# Designing a minibinder against a cyanobacterial lysozyme

This site on a lysozyme from Cyanophyceae poses a mixed chemical problem: nonpolar side chains lie beside acidic ones, and glycine-containing loops offer mostly backbone. A binder has to cover the nonpolar surface while accommodating the polar groups around it.

Target sequence: MQGGDPHIRALMRTISAAESNSPRPYSILYGGDHISDLSRHPDLCIPIVAGPNIGNCTTAAGRYQFITTTWLEQAAKYHPQPPGFWFSRQFSFAPEFQDQVVYRWLSDPQAWGVDLVELLRQGQLEEVLAILSPTWTSLGYGIEPNSMTDLLPQIYHQMLEEELRTG

Starting binder, 79 residues: DIIEEFELILKNSDKISSEDQKKTLKKLKKEMAKYPEGSNFSKYLNYMEHFANDGSKKSKKKFFIWLRVMIRILKNLKQ

Predicted structure:
């Protein structure tokens, strides 16, 4: 993603490292298979094979591992091209729209109760990752730990350095 | 002022017992009830309750990360 706030772009890449960690992150499903059609969220419930949710399934898909309900709710608020005339009855799940929905969502202080951009500029990454952990549990500041959690500050800082260099 | 009380507790977090964490959480829940339900506010409070009940060093650290978050949310709600 180009443009917008470099702190938010770095945060988005940090979430992606925790959630999708793939050379093709925009098409990835839970479990590692790929979506063939990004004209919509795939709404494919893939069985969970590890952890406390074995026996359930997840629709997590794409770079930010949106489940269907989260995608529809956030796309309704933030997607730049509402469903209809140009795109079937669904919000497009193309890479640029996955990025734009997440960018606008993270940038909205009403969504989180605080201004995430301002917290990031103040160096308060740990608070930001905590706030986001109910949405992206792999960040590891909720009830369940995650092996990536201790690496996230280092990843974020590297991503921020790159984003600030390229503008 | 209740926010000043929470900030003092945060500054002294190394001295705050599990029981004092639970008392702090009770006051925080009462203060939050004055405002409309926010996006994830009840989820944050449930996490804090879990961490206060757990009592480990790691849970205590997470409890105070969340207290800091809630203080920022309260300041924004009072504006």
């Amino acid at each position: 993603m180009q443009g917008g706030d470099p702190h938010i772009r770095a945060l988005m890449r940090t979430i992606s490292a925790a959630e999708s960690n793939s050379p093709r992150p925009y098409s990835i499903l839970y479990g590692g298979d790929h979506i063939s059609d990004l004209s919509r969220h795939p709404d494919l419930c893939i069985p969970i094979v590890a952890g406390p949710n074995i026996g359930n399934c997840t629709t997590a898909a794409g770079r930010y591992q949106f489940i269907t309900t989260t995608w529809l709710e956030q796309a309704a608020k933030y997607h730049p091209q509402p469903p209809g005339f140009w795109f079937s009855r669904q919000f497009s799940f193309a890479p640029e729209f996955q990025d734009q929905v997440v960018y606008r969502w993270l940038s909205d202080p009403q969504a989180w109760g605080v201004d995430l951009v301002e917290l990031l500029r103040q160096g308060q990454l740990e608070e930001v990752l905590a706030i986001l952990s109910p949405t992206w549990t792999s960040l590891g500041y909720g009830i369940e730990p995650n092996s990536m959690t201790d690496l996230l500050p280092q990843i974020y800082h590297q991503m921020l350095e790159e984003e600030l260099r390229t503008g | 002022d209740i926010i000043e009380e929470f900030e003092l507790i945060l500054k002294n977090s190394d001295k705050i017992s599990s029981e004092d964490q639970k008392k702090t959480l009770k006051k925080l829940k009462k203060e939050m009830a004055k405002y409309p339900e926010g996006s994830n506010f009840s989820k944050y409070l449930n996490y804090m309750e879990h961490f206060a009940n757990d009592g480990s060093k790691k849970s205590k650290k997470k409890f105070f990360i969340w207290l800091r978050v809630m203080i920022r949310i309260l300041k924004n709600l009072k504006q």

All structures and outcomes here are computed, and none has been tested experimentally. Replacements are always in the binder, and any residue numbered above 100 is the target's.

The starting design, which is the first lead, binds through two helices. Helix 3 lies against Pro134, Gly142 and Ile143, while helix 4 covers Ala130 and Ile131 and places two arginines against Glu127.

## 1. Val69Ile/Arg72Tyr

Val69Ile/Arg72Tyr is predicted to reduce affinity relative to the current lead. In helix 4, Ile69 keeps valine's contacts with Glu127 and Ile131, while Tyr72 gives up the Glu127 salt bridge and rests on Val114 and Leu119. The binder's Trp66 also loses its Pro134 contact and its hydrogen bond to the Tyr141 backbone. This variant alone cannot apportion the loss.

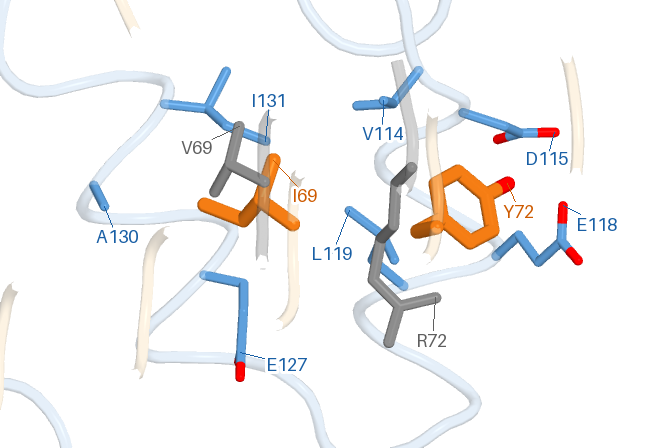
Val69Ile/Arg72Tyr near Val114, Leu119, Glu127 and Ile131, with old side chains gray, new ones orange and target residues blue. Each close-up shows one of several predicted models, with close polar atoms joined by dashes; the text goes by what most predictions agree on, which may be fewer bonds.

## 2. Glu37Asn

Under Glu37Asn, predicted binding is essentially unaffected, and the lead stays. Neither side chain at this helix 3 position touches the target steadily, which may explain why the charge matters little. The binder's Lys43 loses its Pro134 contact without evident cost.

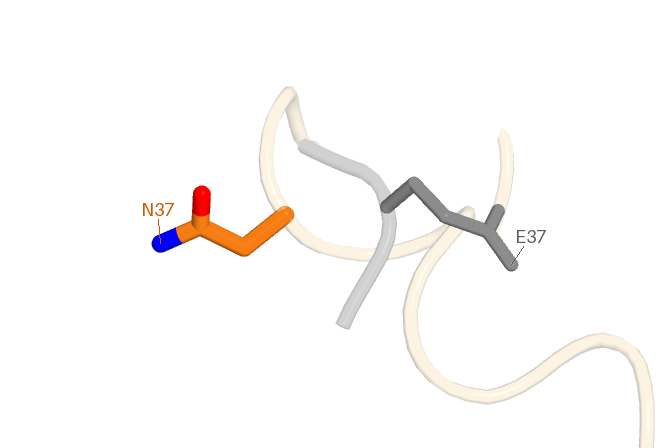
Glu37Asn, with no target residue close enough to draw.

## 3. Trp66Lys

Following Trp66Lys, the modelled complex shows severely impaired binding and no reliable pose. In the lead, this helix 4 tryptophan covers Ala130, Ile131 and Pro134 and hydrogen-bonds to the Tyr141 backbone. A slender, charged lysine is probably a poor substitute for a broad ring on that nonpolar patch.

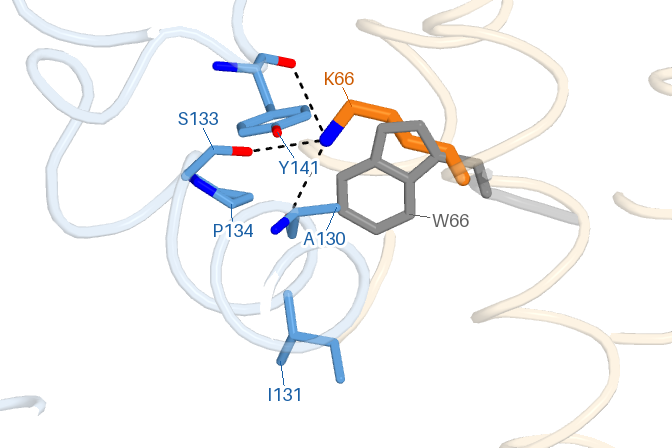
Trp66Lys beside Ala130, Ile131, Pro134 and Tyr141.

## 4. Lys62Glu/Arg72Gln

After Lys62Glu/Arg72Gln, predicted affinity is far lower, and the binder's placement is uncertain. Lys62 in helix 4 had hydrogen-bonded to the backbone of Gly140 and Gly142, and Arg72 had paired with Glu127. Glutamate cannot donate such bonds and may be repelled by the acidic surface, but the two replacements' effects are not separated.

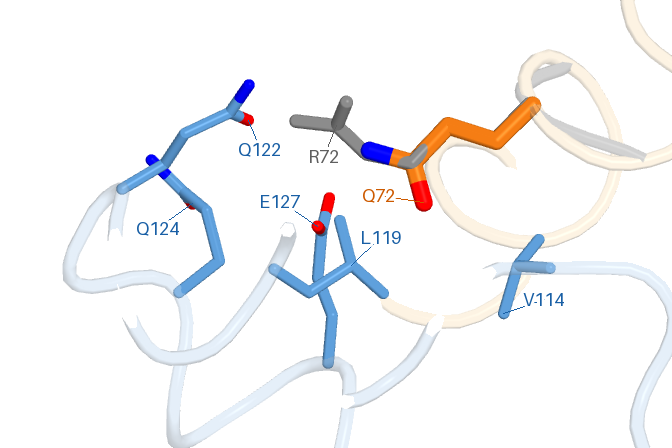
Arg72Gln laid onto the earlier pose, near Leu119, Gln124 and Glu127.

## 5. Tyr47Met/Arg68Phe

With Tyr47Met/Arg68Phe, the binder is expected to bind far more weakly than the current lead, and no dependable pose emerges. Helix 3 loses a ring that lay on Pro134, Gly142 and Ile143, and helix 4 loses a salt bridge to Glu127. Either loss could be responsible.

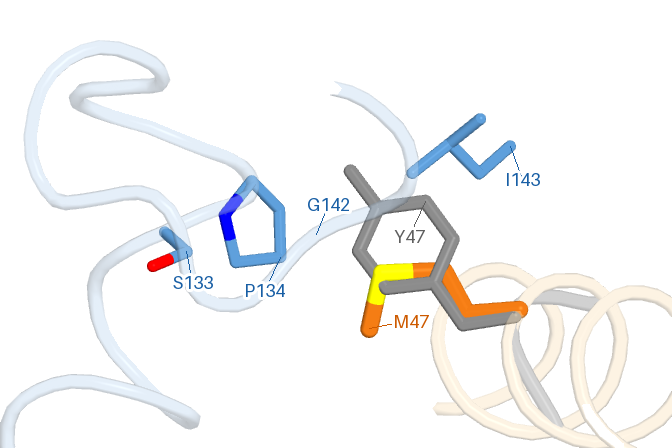
Tyr47Met laid onto the earlier pose, near Pro134, Gly142 and Ile143.

## 6. Arg72Tyr

The binder carrying Arg72Tyr alone outperforms the current lead by a wide margin in predicted binding, and replaces it. Tyrosine keeps arginine's packing against Leu119 and Glu127 and adds packing and a hydrogen bond with Gln124, while the binder's Ile65 gains contact with Glu127. A ring with a polar tip apparently more than repays the lost salt bridge. The contrast with variant 1 implicates Ile69 in that loss.

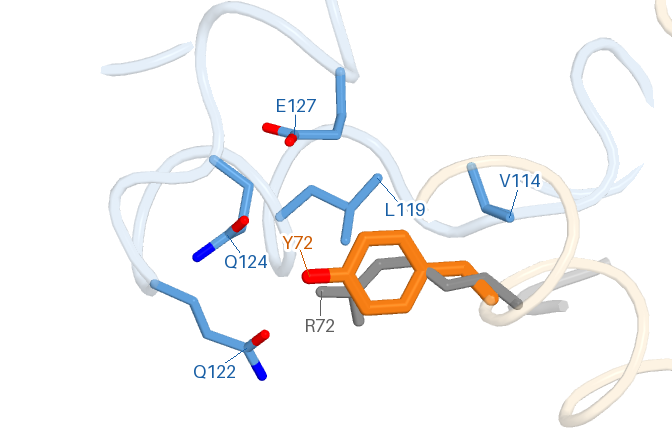
Arg72Tyr beside Leu119, Gln124 and Glu127.

## 7. Met48Gln

Met48Gln is predicted to reduce affinity sharply, leaving the pose unresolved. Met48, in helix 3, has no steady target contact, so the interface does not explain this. It may support the binder's own fold, a role less suited to polar glutamine.

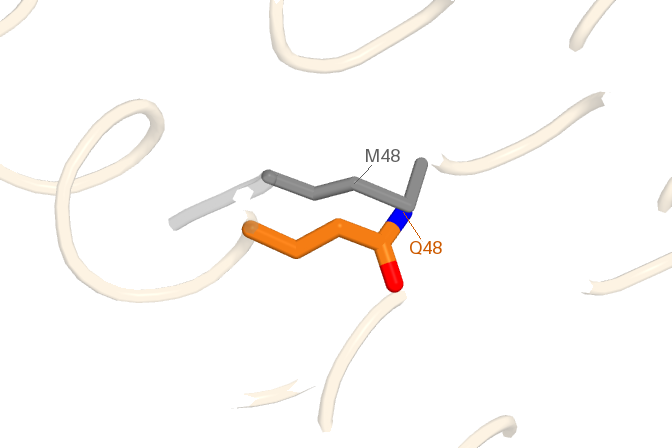
Met48Gln, with no target residue within drawing range.

## 8. Val69Ala

Under Val69Ala, predicted binding is better, and this variant becomes the lead. Alanine still touches Glu127 and Ile131. The binder's Tyr44 gains a hydrogen bond to the Ile131 backbone and its Ile73 reaches Val114, although the Lys61–Glu126 salt bridge and Tyr72–Glu127 contact lapse. Given isoleucine's showing, a small, helix-favoring residue may let helix 4 seat better.

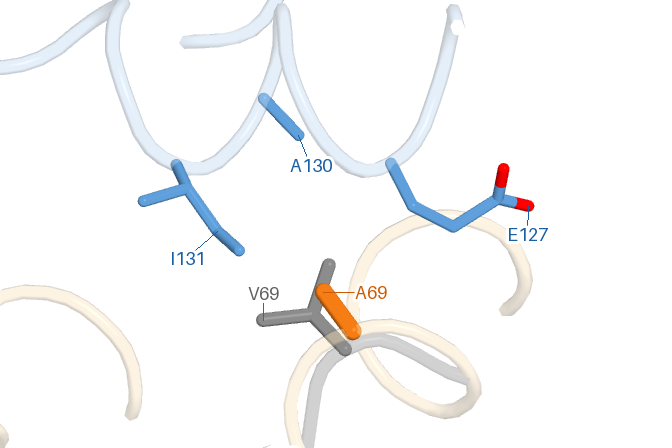
Val69Ala facing Glu127, Ala130 and Ile131.

## 9. Tyr44Asn

Following Tyr44Asn, the complex shows impaired binding in the prediction. The helix 3 tyrosine lay against Ile131 and Pro134 and hydrogen-bonded to the Ile131 backbone. Asparagine only grazes those residues, probably being too short to do either job.

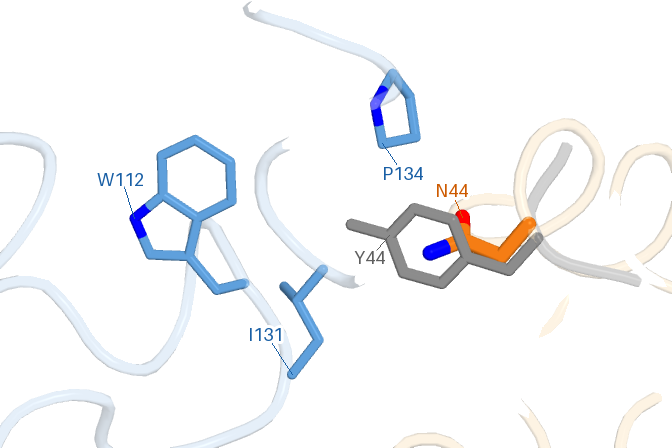
Tyr44Asn near Trp112, Ile131 and Pro134.

## 10. Asn40Lys/Phe51Val

After Asn40Lys/Phe51Val, computed affinity is higher, and both helix 3 replacements enter the lead. Where asparagine had no steady contact, Lys40 forms a salt bridge with the target's Glu73, though near the target's like-charged Lys77. Val51 gives up phenylalanine's contacts with Gly142 and Ile143.

The pose shifts: the binder's Ile65 gains Ala130 and Ile131, and its Lys61 pairs with Glu126 again, while Phe41 leaves Gly113 and Lys62 loses Gly140 and Tyr141. Neither replacement can be credited alone.

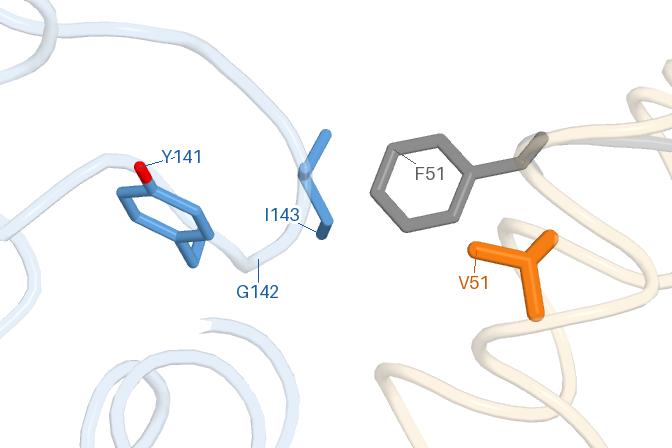
Phe51Val near Tyr141, Gly142 and Ile143.

## 11. Lys43Arg/Tyr44Ala

With Lys43Arg/Tyr44Ala, the binder is expected to bind far more weakly than the current lead, and cannot be placed reliably. Both original side chains touched Pro134, and Tyr44 also engaged Ile131. Losing the ring fits the result for Tyr44Asn, though arginine may contribute too.

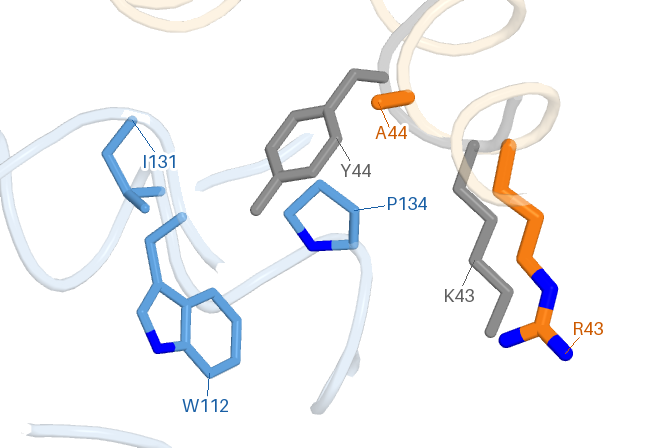
Lys43Arg/Tyr44Ala laid onto the earlier pose, near Trp112, Ile131 and Pro134.

## 12. Phe41Ala

The binder carrying Phe41Ala falls far short of the current lead in predicted binding. This helix 3 ring only brushed Gln110 and Ala111, and alanine makes no steady contact, too small a change to explain the drop. The binder also loses its Tyr44–Ile131, Lys61–Glu126 and Ala69–Gly113 contacts, despite gains at Lys62 and Trp66, so the ring may help position the helices.

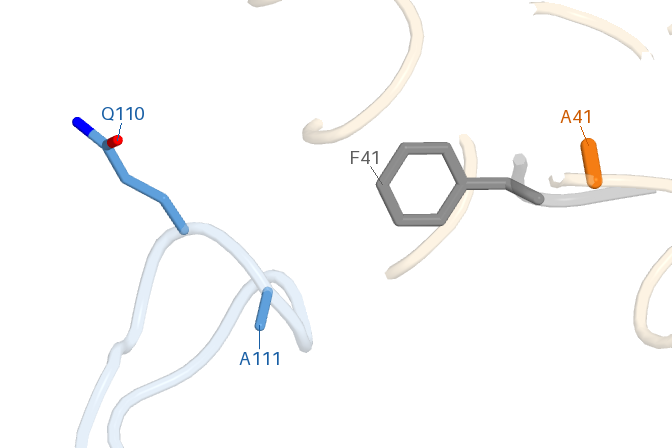
Phe41Ala near Gln110 and Ala111.

## 13. Tyr47Phe/Lys62Pro

Tyr47Phe/Lys62Pro is predicted to reduce affinity greatly. Phe47 keeps Pro134 and Ile143 but loses Gly142, and Pro62 merely rests on Gly142, where lysine made a backbone hydrogen bond. The pose shifts, separating Lys40 from the target's Glu73. Proline could distort helix 4, but the missing tyrosine hydroxyl may also matter.

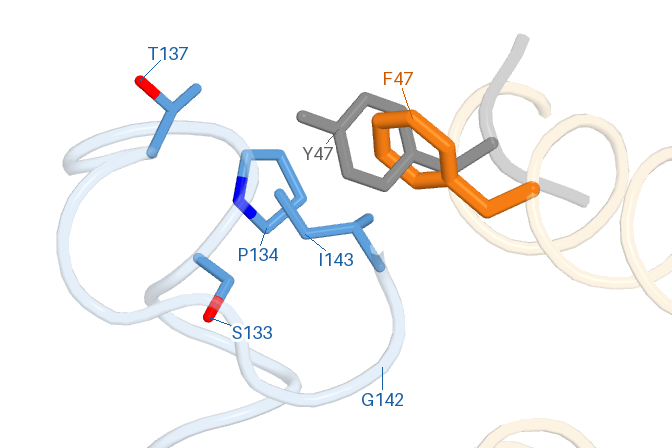
Tyr47Phe beside Pro134, Gly142 and Ile143.

## 14. Ile65Val/Ala69Val

Under Ile65Val/Ala69Val, modelled binding is much worse. The pose moves, with position 65 leaving Ala130 and Ile131 for Glu126 and Tyr141, and position 69 leaving Gly113 for Glu127 and Ile131. The binder's Lys40 salt bridge and Trp66 hydrogen bond to the Ala130 backbone disappear. This fits a preference for alanine at 69, although shortening residue 65 may share the cost.

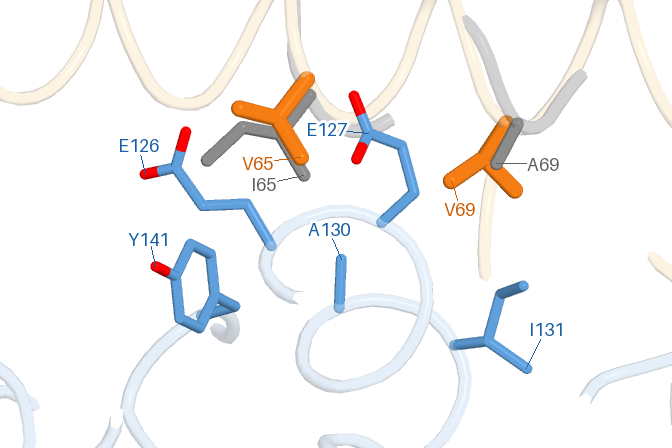
Ile65Val/Ala69Val near Glu126, Glu127, Ala130, Ile131 and Tyr141, with the old binder laid onto the new pose.

## 15. Ile65Arg

Following Ile65Arg, the complex shows severely impaired predicted binding, with no trustworthy pose. Isoleucine sat against Glu127, Ala130 and Ile131. Despite the nearby glutamates, a long, charged side chain probably fits this partly nonpolar spot poorly.

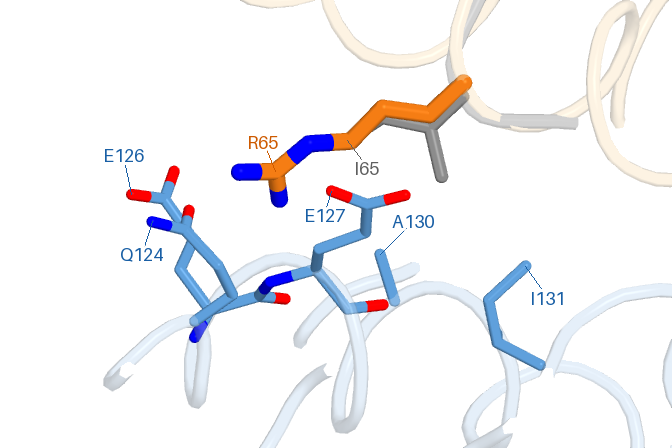
Ile65Arg laid onto the earlier pose, near Glu126, Glu127, Ala130 and Ile131.

## 16. Arg68Leu

After Arg68Leu, predicted affinity is far lower, and the pose is uncertain. In the current lead this helix 4 arginine only skims Gly113 and Glu127, so direct contacts do not account for the loss. Its charge may complement the acidic surface from a distance, consistent with the Arg68Phe pairing in variant 5.

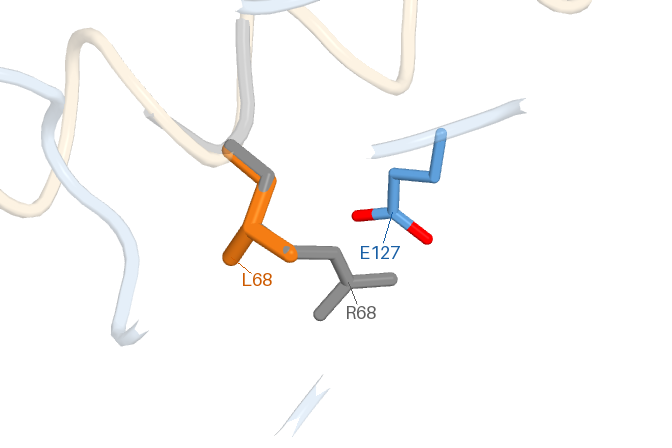
Arg68Leu laid onto the earlier pose, near Glu127.

## What this target asks of a binder

The best design is variant 10, carrying Asn40Lys/Phe51Val/Val69Ala/Arg72Tyr. It is predicted to bind far better than the starting design, with a confidently modelled interface.

Final sequence: DIIEEFELILKNSDKISSEDQKKTLKKLKKEMAKYPEGSKFSKYLNYMEHVANDGSKKSKKKFFIWLRAMIYILKNLKQ

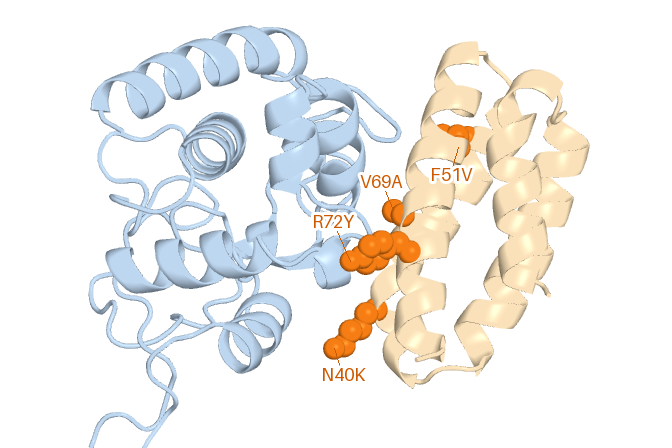
The final complex, with the target pale blue, the binder pale orange and side chains that differ from the start as orange spheres.

The predictions favor an aromatic and aliphatic center on the binder: Tyr44, Ile65 and Trp66 around the target's Ile131, and Tyr47 across Pro134, Gly142 and Ile143. Tyr44 and Trp66 also hydrogen-bond to target backbone. In the final pose, position 69 suits a small alanine against Gly113, and position 72 a tyrosine, now resting on Pro109, Gln110 and Gly113.

Around that center, the favored design presents lysines: Lys40 to the target's Glu73, Lys61 to Glu126 and Lys62 to the Gly142 backbone, though none is tested alone. The predictions argue against positive charge at 65 or 66, short side chains at 44 and extra bulk at 69. They also favor keeping the binder's Phe41, Met48 and Arg68, whose replacement is costly even though they have little or no contact with the target.